# Mutating a helical minibinder against an arrestin-like domain

The starting design was a 71-residue, three-helix minibinder that rested its first two helices against the strands and loops of an arrestin-like N-terminal domain-containing protein from Verrucomicrobiota.

Target: MGLFDKVKSMANAITGNAAKVSITAAPITIGVPFELNIQALASDSTVAYARVYVKVRGLEKIDLHDRDRDGTERIRRKETTFETEIVVEGAGELAAHENKTWTCEVSIPGTAPAIYRGRYAEHFYEAQAALDCTGNDPDSGWVRLQHA

Starting binder: VEFNSDYYGYFRYVAEKALELLGKKKLTKEERAFLRVKLEILKEIEPFVDDEEVRKEIRKLIRKIKRKLEE

The binder's Y10, Y13 and K38 converged on target E60. Along helix 2, V37 lay against the target's I62, L64 and I75, R36 paired with target D66, and E44 reached the loop around target Y116. Throughout, residues numbered below 60 are the binder's, and the rest are the target's.

Every structure, gain and loss described here was computed rather than measured. Each design was built on the best so far, the incumbent, and compared with it.

## V1→T, E30→K, F34→Y, E44→D

These mutations were predicted to be neutral, so the starting design stayed. Y34 added a hydrogen bond to target E79, while the shorter D44 lost its hydrogen bonds to Y116 and the R119 backbone. N4 also let go of the target. Gains and losses may have cancelled.

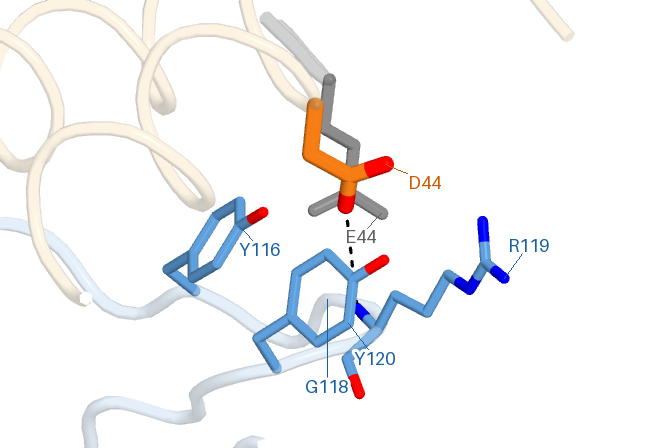
E44→D beside target Y116, G118, R119 and Y120, with the old side chain gray, the new one orange and target residues blue. Throughout, dashed lines are the polar contacts of just the one model drawn; only those that persist from model to model count as bonds in the text.

## F34→Y, V37→A

Predicted affinity increased, making this the incumbent. F34 had touched only target R77; Y34 also met I62 and E79 and hydrogen-bonded to E60. A37 kept I62 but gave up L64 and I75. The smaller residue may have let the tyrosine settle differently, though neither mutation was tested alone.

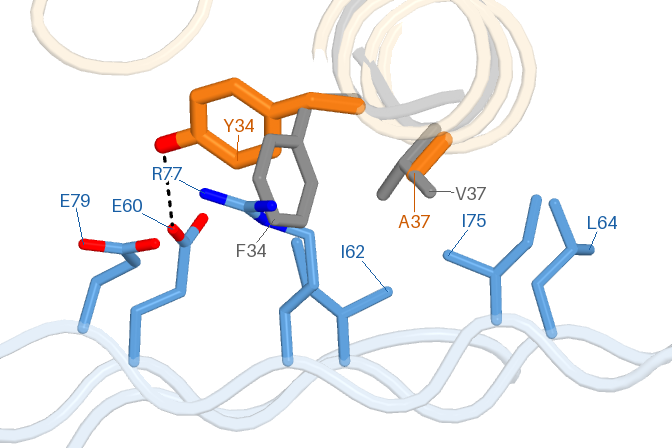
F34→Y and V37→A with target E60, I62, L64, I75, R77 and E79.

## Y10→T, Y13→H, R36→D, K38→E

This combination was predicted to be strongly deleterious and was discarded. No reliable pose emerged. Y10 had covered target E60, Y116 and H123, and K38 had formed a salt bridge with E60. Removing that ring while placing acids near E60 and D66 plausibly cost both packing and charge complementarity.

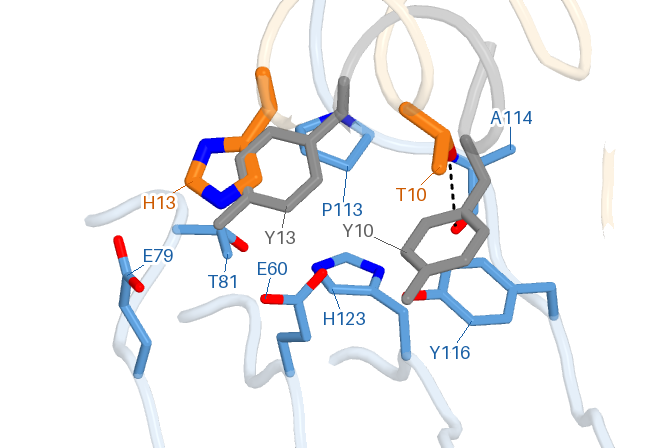
Y10→T and Y13→H among target residues including E60, P113, Y116 and H123.

## Y13→F, R36→K

The pair was predicted to bind more weakly, leaving the incumbent in place. F13 preserved contact with target T81 and P113, and K36 traded packing against I75 for salt bridges to D66 and D68. Y34 switched its hydrogen bond from E60 to E79. These contacts offered no clear explanation.

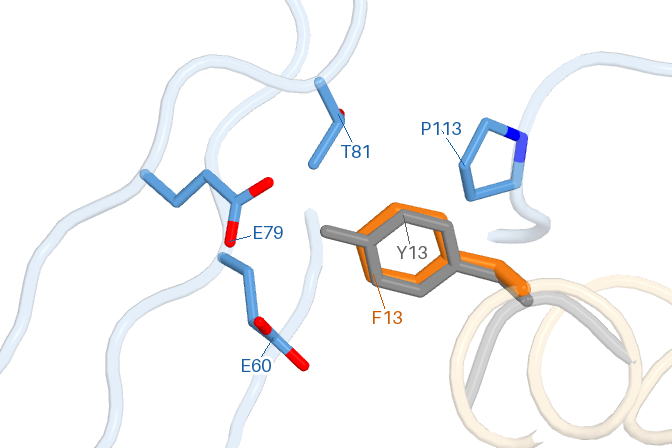
Y13→F near target E60, E79, T81 and P113.

## N4→Y, A33→S, E40→H, E53→K

The modelled interface improved, and all four mutations were carried forward. Where N4 had grazed target H147, Y4 lay against both I115 and H147. H40 kept the contacts with L64 and Y120 while removing a negative charge near D66. Either could have helped; S33 only brushed the target, and K53 made no lasting contact.

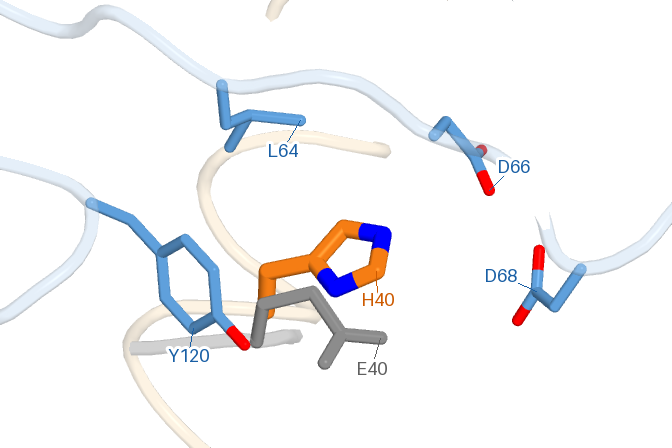
E40→H beside target L64, D66, D68 and Y120.

## S5→T, R12→I, E30→K, R36→K

Predicted affinity held steady, and the incumbent remained. K30 lost the salt bridge to target R77, but K36 maintained those to D66 and E73 and added D68. Either positive side chain seemed able to serve this acidic patch. T5 and I12 stayed clear of the target.

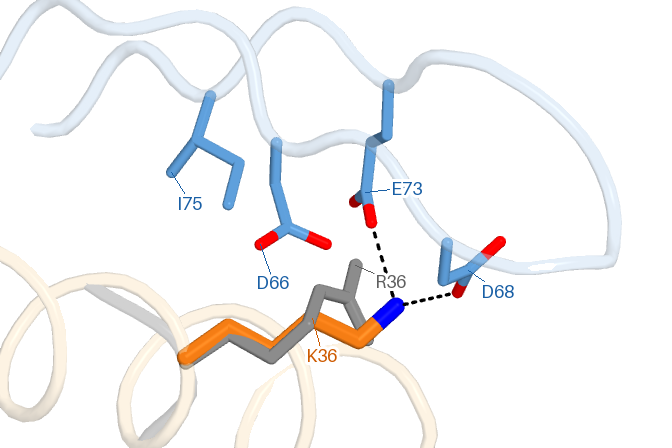
R36→K facing target D66, D68, E73 and I75.

## A37→I, K38→R, E44→D, I45→Y

The result was a predicted loss, so nothing was kept. I37 reached target I75, but binder Y34 and I41 both lost I62, suggesting crowding. Y45 abandoned the contact I45 had made with Y116, and D44 exchanged its hydrogen bonds for a salt bridge to R119. R38 still paired with E60.

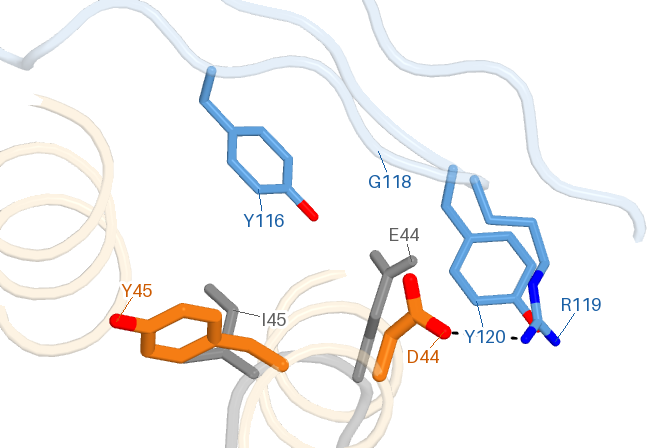
E44→D and I45→Y beside target Y116, G118, R119 and Y120.

## Y13→F, R59→K

These were predicted to be neutral and were not adopted. F13 again sat against target T81 and P113, while position 59 remained off the interface. The hydroxyl at 13 therefore looked dispensable. Both mutations of the earlier Y13→F, R36→K pair had now appeared in neutral designs, leaving that predicted loss unexplained.

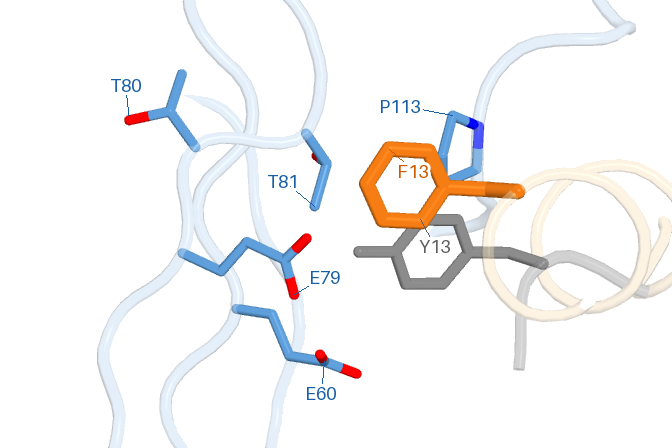
Y13→F with target E60, E79, T80, T81 and P113.

## F3→P, Y10→F, L22→I, G23→R

This set was predicted to be beneficial and became the incumbent. F10 gave up a hydrogen bond to target E60 but retained the ring's packing. P3 contacted R117, where F3 had touched Y116. Binder S5 and D6 gained hydrogen bonds to the backbone of R117 and I115, so proline may have helped organize the N-terminal loop. I22 and R23 lay away from the interface.

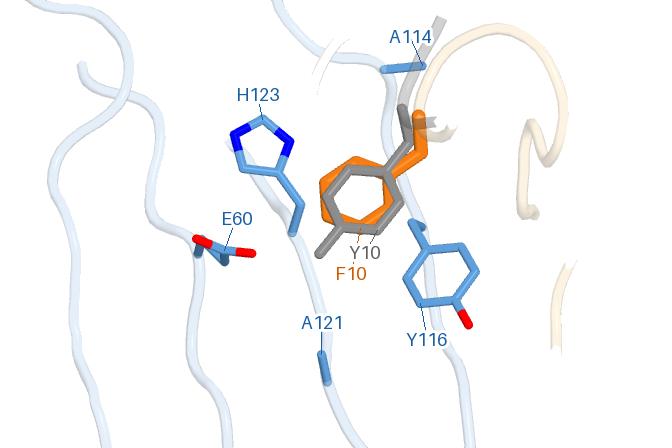
Y10→F among target E60, A114, Y116, A121 and H123.

## Y4→H, K38→A

Predicted affinity decreased, and the incumbent stood. H4 lost the tyrosine's hold on target I115 and H147, and neighboring P3, S5 and D6 shed contacts too. A38 could not replace the salt bridge to E60. Either the loosened loop or the missing charge could account for the result.

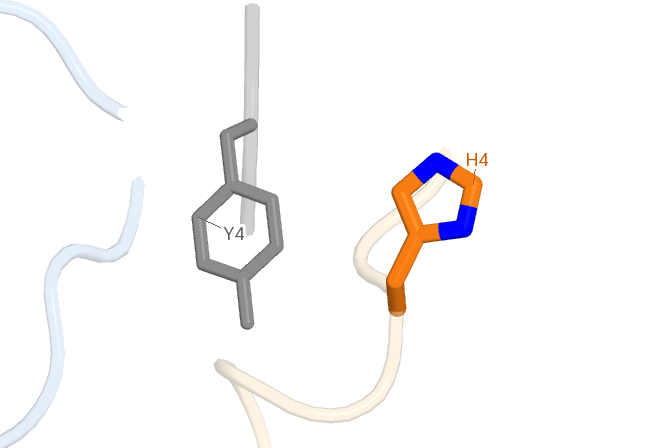
Y4→H, with the old binder laid onto the new pose and no target residue close enough to be drawn.

## D6→T, Y13→R

This design was predicted to bind far more weakly and was dropped. Its placement was uncertain. D6 had bonded to target I115 through its backbone, which threonine could in principle also do. Y13 had rested against E60, T81 and P113, where flexible, charged arginine may be a poor substitute for a ring.

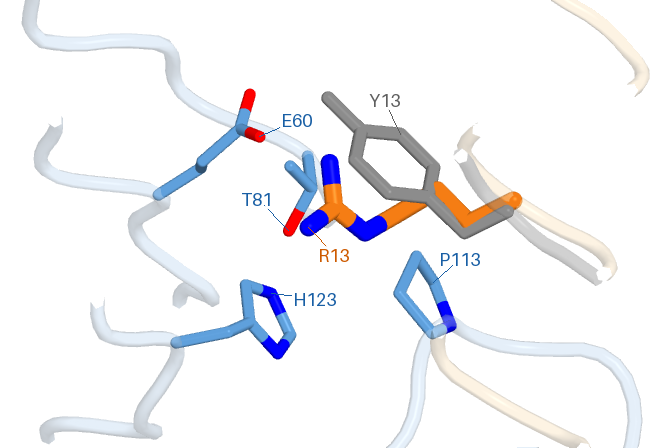
Y13→R, laid onto the incumbent's pose, near target E60, T81, P113 and H123.

## Y4→E, Y7→L, F10→L, S33→I

The modelled interface deteriorated sharply, so the incumbent stayed. Three aromatic rings disappeared together: E4 lost target I115, L7 lost Y116, and L10 kept Y116 but no longer reached E60 or H123. The smaller side chains apparently left this surface poorly covered. I33 also traded a hydrogen bond to E73 for contact with I75.

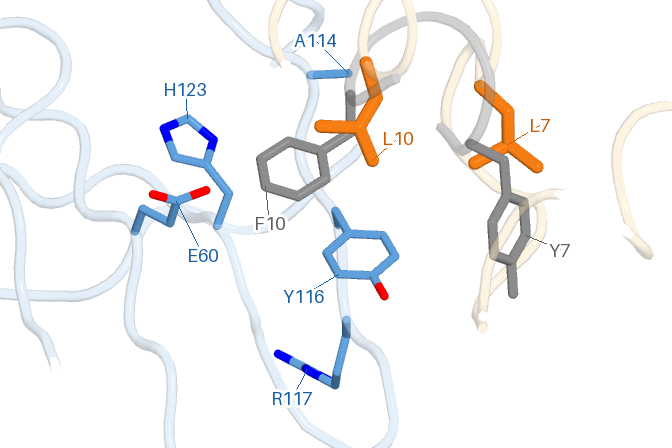
F10→L and Y7→L beside target E60, A114, Y116, R117 and H123.

## D6→A, Y13→K, Y34→V, I45→L

A large predicted loss ruled this design out. It could not be positioned with confidence. The mutations removed both tyrosines that had hydrogen-bonded to target E60, along with their broad packing surfaces. A positive residue at 13 again accompanied a steep drop, although both such designs also changed D6.

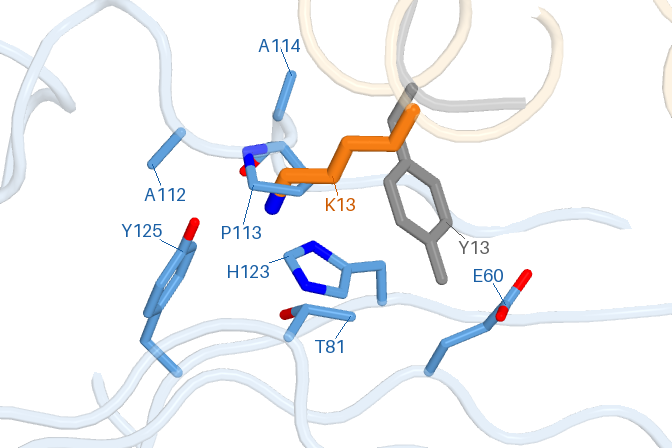
Y13→K, laid onto the incumbent's pose, among target residues including E60, T81, P113 and H123.

## H40→F, F48→K

This pair was predicted to bind more tightly and took over as the incumbent. F40 lost the histidine's hydrogen bond to target D66 but lay against L64, D66 and Y120, where a less polar ring may fit better. Position 48 had no persistent contact before or after, though an indirect contribution remained possible.

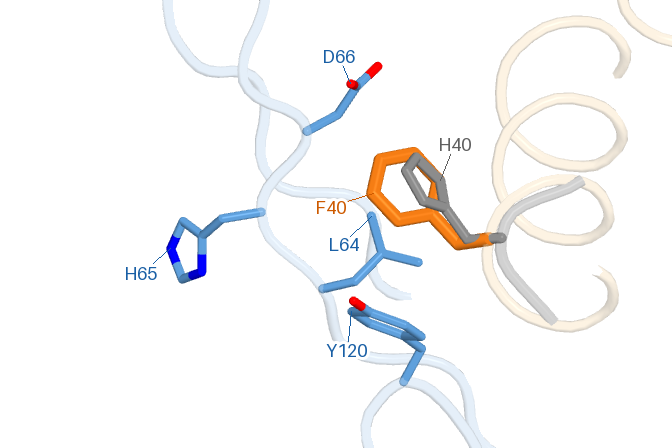
H40→F beside target L64, H65, D66 and Y120.

## Y13→H, Y34→H, K38→R, E44→S

Predicted affinity was essentially unchanged, and the incumbent was retained. H13 preserved the hydrogen bond to target E60 and contact with P113, H34 bonded to R77, and R38 maintained the E60 salt bridge. S44 touched only Y120. Smaller rings seemed tolerable at 13 and 34, and the hydrogen bonds of E44 again appeared optional.

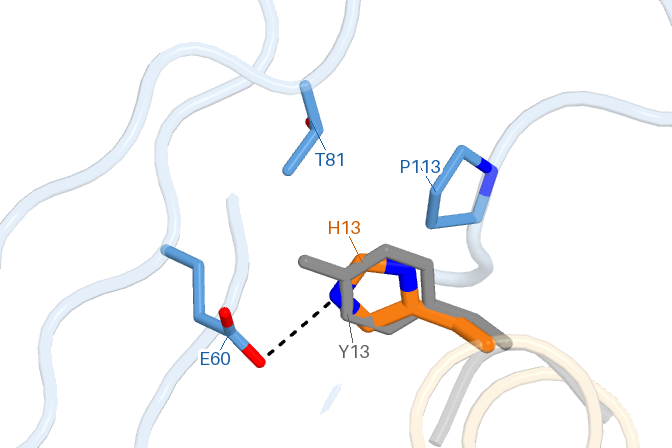
Y13→H near target E60, T81 and P113.

## Y4→L, S5→E, E30→Y, R36→E

These mutations were predicted to be severely deleterious and were rejected. No dependable pose was found. They replaced the ring against target I115 and H147, the serine bonded to the R117 backbone, and the salt-bridge partners of R77 and D66. Repulsion between E36 and the acidic patch was one plausible cause.

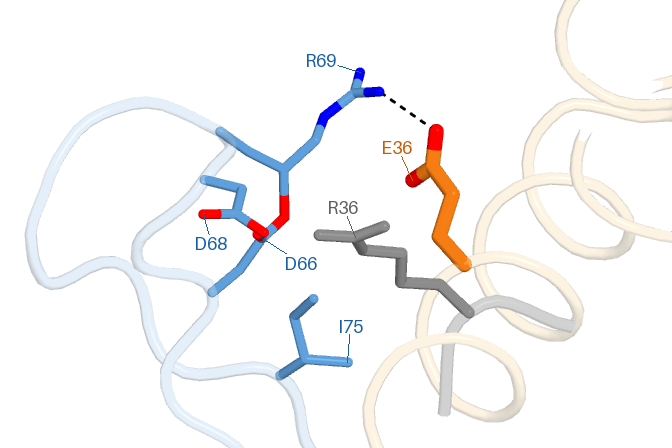
R36→E near target D66, D68, R69 and I75.

## What this target wants from a binder

The best design was the one that introduced H40→F and F48→K. It also carried F3→P, N4→Y, Y10→F, L22→I, G23→R, A33→S, F34→Y, V37→A and E53→K. Its interface was modelled confidently, and its predicted affinity was far above the starting design's.

Best binder: VEPYSDYYGFFRYVAEKALELIRKKKLTKEERSYLRAKLFILKEIEPKVDDEKVRKEIRKLIRKIKRKLEE

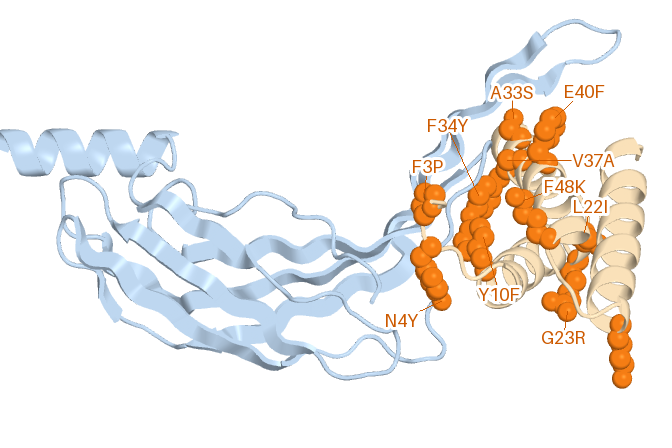
The whole final complex, with the target pale blue, the binder pale orange and side chains that differ from the start as orange spheres.

Because mutations came in groups, individual preferences remain inferences. The predictions favored aromatic rings across the interface: F10 against target Y116 and H123, Y13 against T81 and P113, Y34 against I62 and R77, and F40 against L64 and Y120. Phenylalanine or histidine was tolerated at 13, and histidine at 34.

They also favored an N-terminal loop with P3 and Y4 lying along the target's I115–R117 stretch, a small residue at 37, and positive side chains at 36 and 38, facing target D66 and E60. Y7, I41 and I45 completed the packing around target Y116, while position 44 accepted shorter polar residues.

The changes to avoid were those found in designs with predicted losses: acids at 36 or 38, alanine at 38, positive residues at 13, nonaromatic residues at 10 or 34, replacements for Y4, and added bulk at 37 and 45.